# Reading a Nanobody Interface with an N-acetyltransferase

The starting design is a 114-residue nanobody modelled against a loop-rich surface of an N-acetyltransferase. Every structure and binding outcome here is computed, not measured.

Target sequence: MDDVFVHPSADVEDGAAVGAGTKVWHLAHVRSSARVGAGCVIGRNVYVDAGAVVGDRVKIQNNVSVYQGVTIEDEVFVGPCAVFTNDFRPRAQNPTWEITPTLVRRGASIGANATLVCGITVGEYAMVAAGSVVTRDVAPYQLVAGNPARPRGWVDAGGEVVSRDPATPPTGH

Starting binder: QVQLQESGGGLVQAGGSLRLSCAASGSTSGIYLMGWYRQAPGKQREFVAISVVKYTFYAGSVKGRFTISRDNAKNTVYLQMNSLEPEDTAVYYCNVVYNGDAYWGQGTQVTVSA

Numbering runs sequentially along each chain, without an antibody scheme. In CDR1, binder Y32 lies against target Q68, G69 and I99 and hydrogen-bonds to the G69 backbone. In CDR2, binder I50, Y55 and F57 together cover target V53, T71 and L103. In CDR3, binder V97 nestles against target A50, G51 and Q68, while N99 meets target W97. This design is our first reference, the best so far, on which each candidate is built.

## 1. Y32L, L33Y, V52R, V53I

This variant is predicted to lose affinity. Binder L33 rests on target G51, where tyrosine may be too bulky, and V52R brings charge beside nonpolar target V53. The candidate has no reliable pose, so these explanations remain guesses.

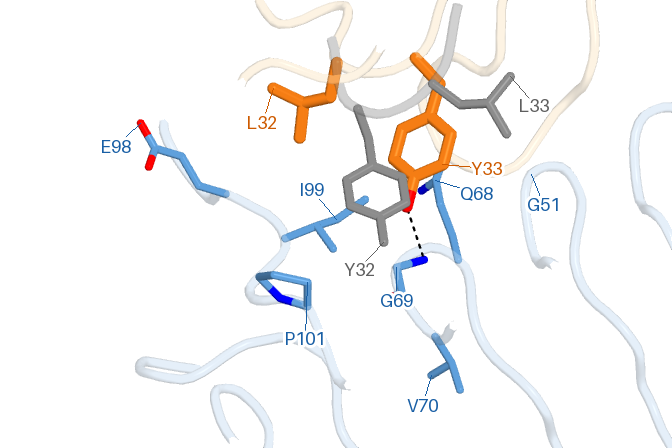
Y32L and L33Y near target G51, Q68 and I99, with old side chains gray, new ones orange and target residues blue. Only one of the repeated predictions is pictured each time, with dashes for its possible hydrogen bonds; a bond that most other predictions lack is treated as absent in the text.

## 2. F57Y, Y98I, A102E

Engineered into the reference, these mutations loosen predicted binding. Binder F57 covers target V53 and T71, whereas binder Y98 and A102 only graze the surface. Glutamate may fit poorly beside target S32 and S33, but the new pose is too uncertain to tell.

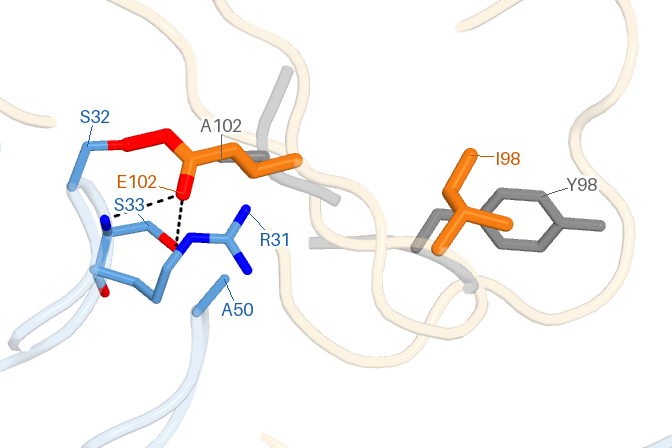
A102E and Y98I near target R31, S32 and S33.

## 3. G100S

In the G100S variant, modelled recognition of the target is intact. Glycine barely reaches the surface, while the serine's backbone hydrogen-bonds to target R31. A small side chain seems to fit, but without a clear gain it is not kept.

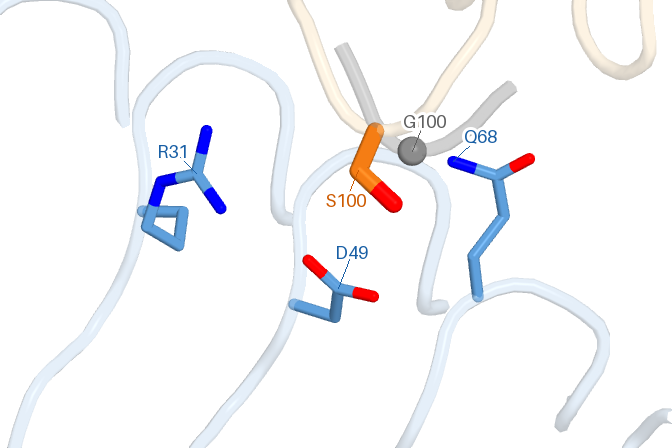
G100S beside target R31, D49 and Q68.

## 4. Y32D, I50A, V97L

With these mutations, the target is expected to find the binder a looser partner. No dependable pose emerges. Aspartate removes the ring lying on target I99, alanine shortens the reach toward target V53, and leucine changes the shape facing target A50 and G51. Any of these could be responsible.

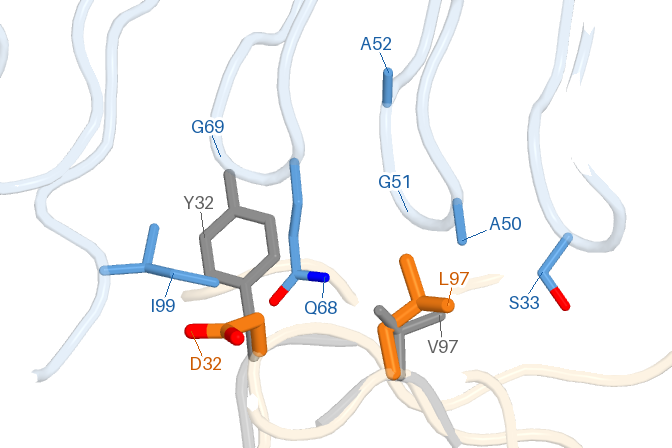
Y32D and V97L, laid onto the earlier design's pose, near target A50, G51 and I99.

## 5. Y32S, V52M, G100W

Next to the reference, this variant is predicted to bind worse, and its placement is uncertain. Serine cannot cover the surface that binder Y32 does, and tryptophan may crowd the space beside target R31 and D49.

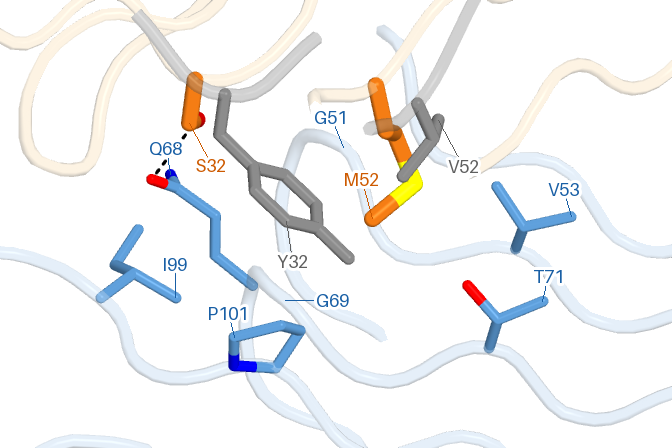
Y32S and V52M near target V53, G69 and I99.

## 6. T56I

Introduced into the reference, T56I produces no net change in computed binding. Neither side chain keeps a steady hold on the target, which probably explains why trading polar for nonpolar matters little. The reference stays.

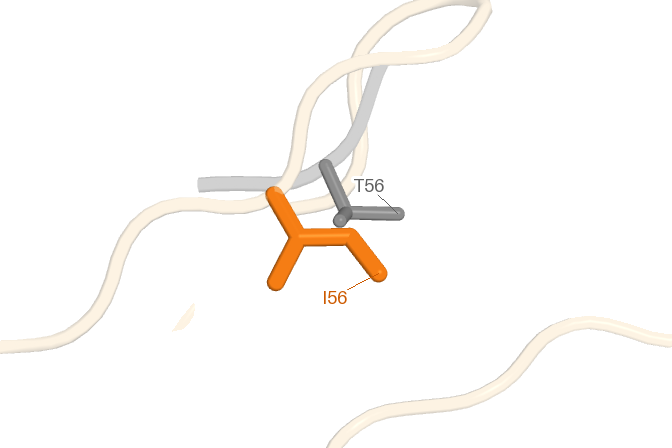
T56I, with no target residue close enough to draw.

## 7. Y32L, L33G, Y55L

This variant keeps its predicted affinity. Binder L32 retains target I99 but loses the hydrogen bond to G69, and binder G33 lets go of target G51. Binder L55 still meets target L103, while V97 gains a backbone hydrogen bond to target Q68. Leucine apparently preserves enough nonpolar contact, though nothing is carried forward.

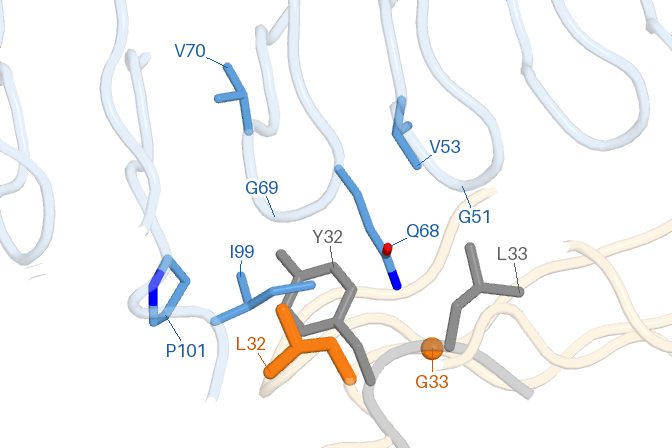
Y32L and L33G near target G51, G69 and I99.

## 8. Y32H, Y55E, F57Y, N99D

These mutations preserve modelled binding, leaving the reference in place. Binder H32 keeps only target I99, and D99 slips from target W97. Binder E55 forms a salt bridge with target R105 but sits near the like charge of E73, to which binder Y57 hydrogen-bonds. Gains and losses plausibly cancel.

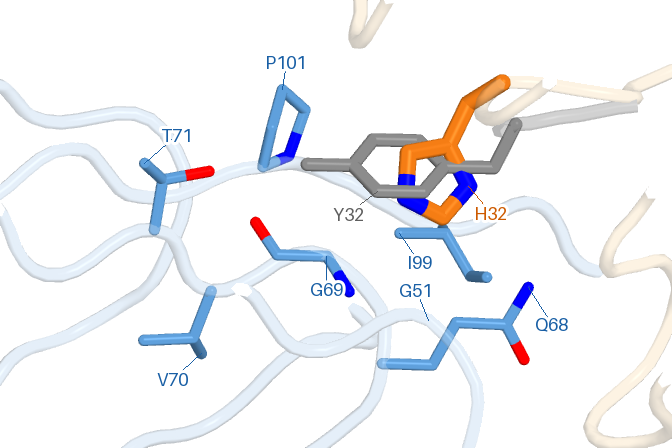
Y32H beside target Q68, G69 and I99.

## 9. Y55W, F57G, V97S, G100Q

In this variant, predicted recognition is poorer, with no trustworthy pose. Glycine removes the ring covering target V53, and serine puts a hydroxyl where valine fits against target A50 and G51. Lost nonpolar packing is a reasonable suspect, as is the added bulk at binder positions 55 and 100.

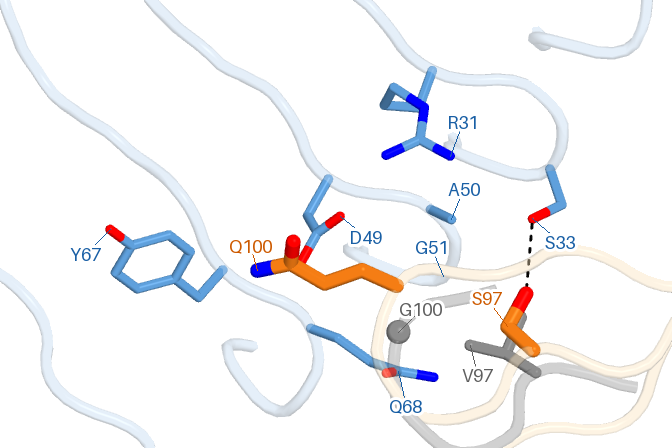
V97S and G100Q near target R31, A50 and Q68.

## 10. Y98R, N99Q, D101E

These CDR3 mutations make the binder a tighter predicted partner. Binder Q99 keeps the contact with target W97 and adds hydrogen bonds to the backbone of P95 and W97. Binder R98 and E101 only brush target Q68. Glutamine's extra methylene may supply the needed reach, though it is not tested alone. All three mutations enter the reference.

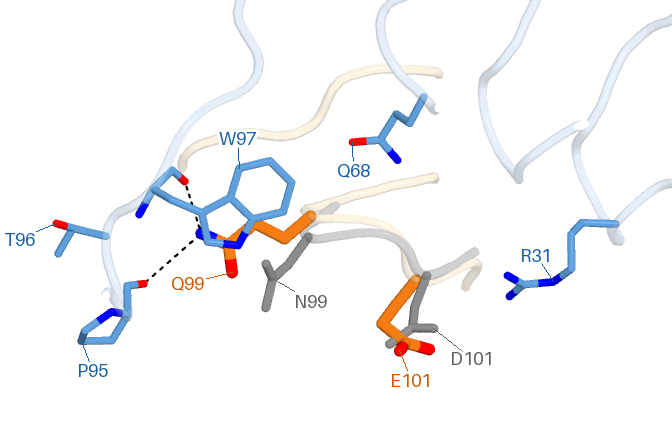
N99Q and D101E near target Q68, P95 and W97.

## 11. S29F

Next to the reference, the S29F variant is computed to bind better. Serine has no lasting contact, whereas phenylalanine lies against target T96 and E98. Even polar residues offer carbon surfaces to a ring, and this added packing probably explains the gain. F29 is kept.

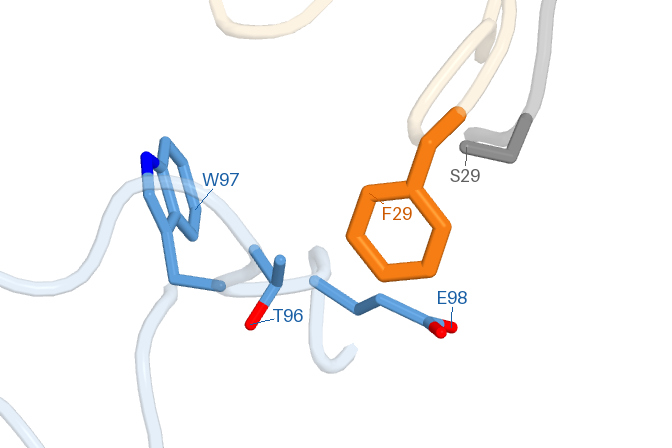
S29F beside target T96, W97 and E98.

## 12. Y32M, V52F, V97S, A102S

Together these produce a large loss in predicted binding, and no pose is convincing. In the reference, binder Y32 and V97 both press on target G51 and Q68. Replacing both may undo that patch, while phenylalanine may crowd target V53.

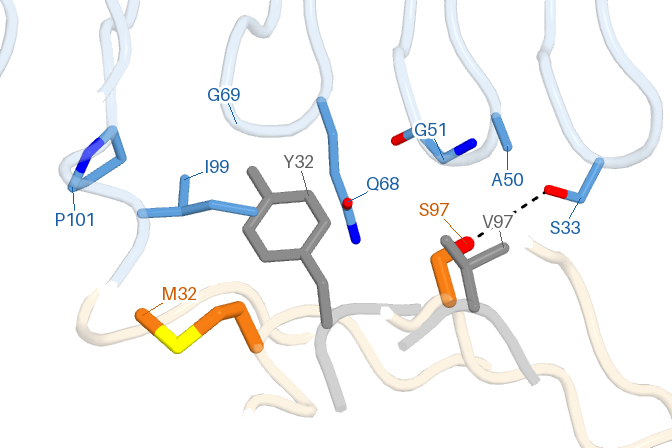
Y32M and V97S near target G51, Q68 and I99.

## 13. K54I, Y55K, G100S

This variant keeps its computed affinity. Binder I54 newly reaches target P101 and L103, and S100 adds a hydrogen bond to target D49. Binder K55 forms a salt bridge with target E73 but gives up tyrosine's packing on T71 and L103, perhaps offsetting those gains. The reference is unchanged.

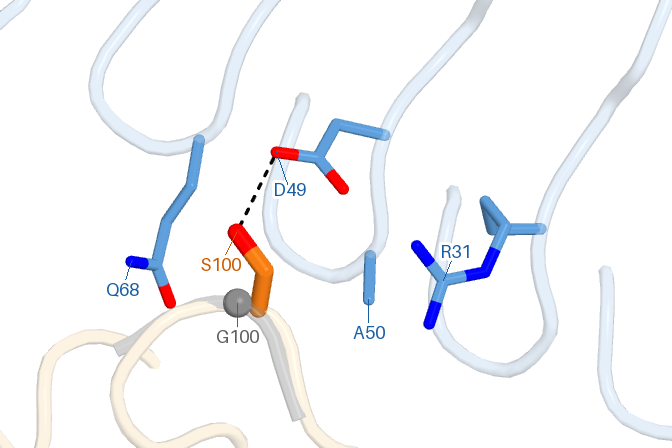
G100S beside target R31, D49 and Q68.

## 14. F29S, R98S, Q99N

Engineered into the reference, these mutations loosen modelled binding. Binder S29 loses target T96 and E98, N99 loses the bonds to the target backbone, and S98 no longer brushes target Q68. This supports our reading of the earlier gains without separating their contributions.

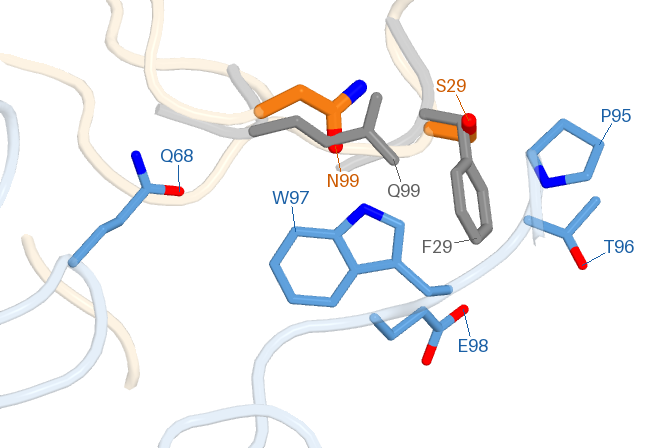
Q99N and F29S near target P95, T96, W97 and E98.

## 15. F57D

In the F57D variant, computed recognition is poorer. Aspartate trades packing against target R35 and V53 for a salt bridge with R35, and the pose shifts. Some new contacts form, but binder F29 leaves target T96 and E98, and binder Y32 loses its bond to target G69. An attractive local pairing can apparently cost more elsewhere.

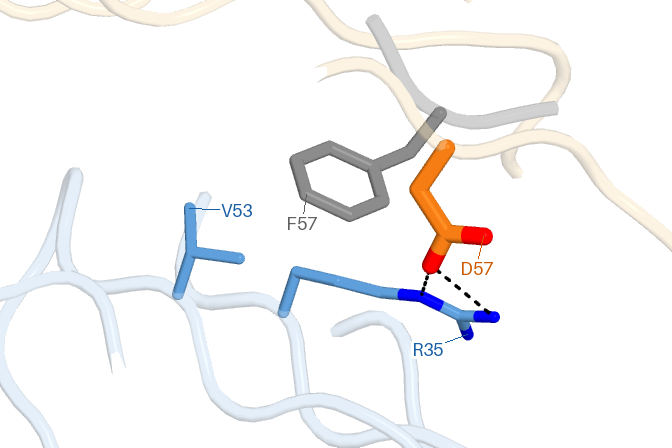
F57D beside target R35 and V53.

## 16. V52T, K54I, F57D, G100S

With this set, the target is expected to find the binder a tighter partner. Binder D57 again pairs with target R35, but now the CDR1 contacts survive. Binder I54 rests on target P101, S100 hydrogen-bonds to target D49, and T52 eases away from target V53. Neither F57D nor G100S helps alone in earlier candidates, so context seems to matter. All four are kept.

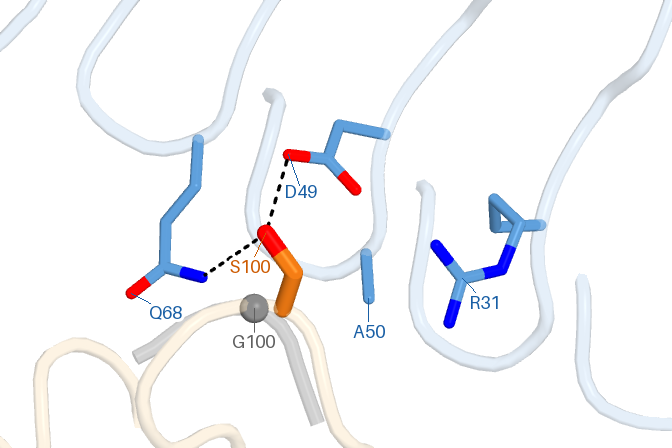
G100S near target R31, D49 and A50.

## 17. Y55G, Q99N, S100G

Next to the reference, this variant is predicted to bind far worse. Removing the binder's Y55 ring gives up target V53, T71, E73 and L103, and S100G loses the bond to target D49. Binder Q99 makes only glancing contact in this reference, so the missing ring is the likeliest cause, though it is not isolated.

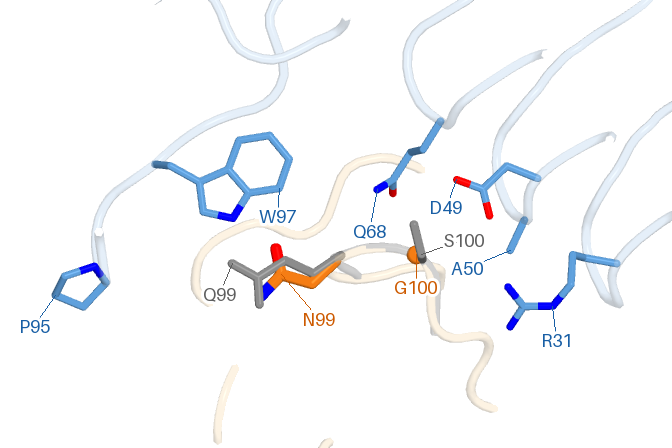
S100G and Q99N near target R31, D49 and W97.

## 18. G30F, I50H, I54N, V97I

Introduced into the reference, these produce a large loss in modelled binding and leave the pose unresolved. More polar residues replace the isoleucines lying on target R35, V53 and P101, while binder I97 may overfill the space at target A50 and G51. Binder G30 has no steady contact to explain its part.

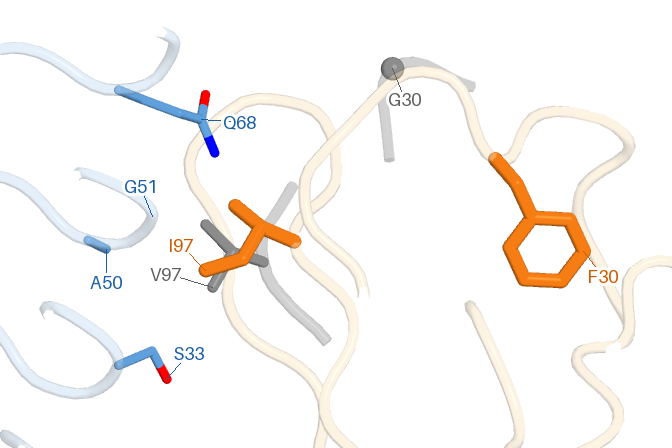
V97I and G30F near target A50, G51 and Q68.

## What this target wants

Candidate 16 is the best overall. Its predicted binding is far better than the starting design's, with moderate confidence in the interface. It carries S29F, V52T, K54I, F57D, Y98R, N99Q, G100S and D101E.

Final binder: QVQLQESGGGLVQAGGSLRLSCAASGSTFGIYLMGWYRQAPGKQREFVAISTVIYTDYAGSVKGRFTISRDNAKNTVYLQMNSLEPEDTAVYYCNVVRQSEAYWGQGTQVTVSA

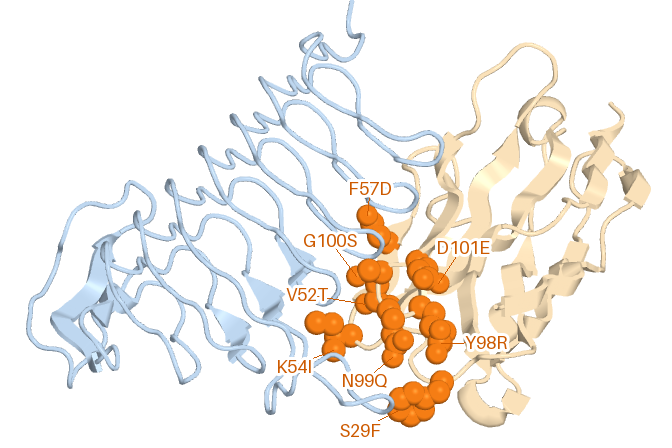
The final complex, with the target pale blue, the binder pale orange and side chains that differ from the start as orange spheres.

The predictions favor a nonpolar core: a compact valine at binder position 97 against target A50 and G51, isoleucine at 50 over target V53, and tyrosines at 32 and 55 reaching target I99 and L103. Both tyrosines can be replaced in some combinations, including by leucine, without a gain.

Around that core, the clearest preference is for an aromatic ring at binder position 29, against target T96 and E98. As parts of combinations, the predictions also favor glutamine at 99 near target W97, isoleucine at 54 on target P101, serine at 100 bonding to target D49, and aspartate at 57 paired with target R35.

They disfavor F57D alone. Every candidate that replaces binder V97 or I50, puts a large residue at 100, or cuts Y32 or Y55 down to a small polar residue or glycine is also predicted to bind worse, although those mutations always come with others.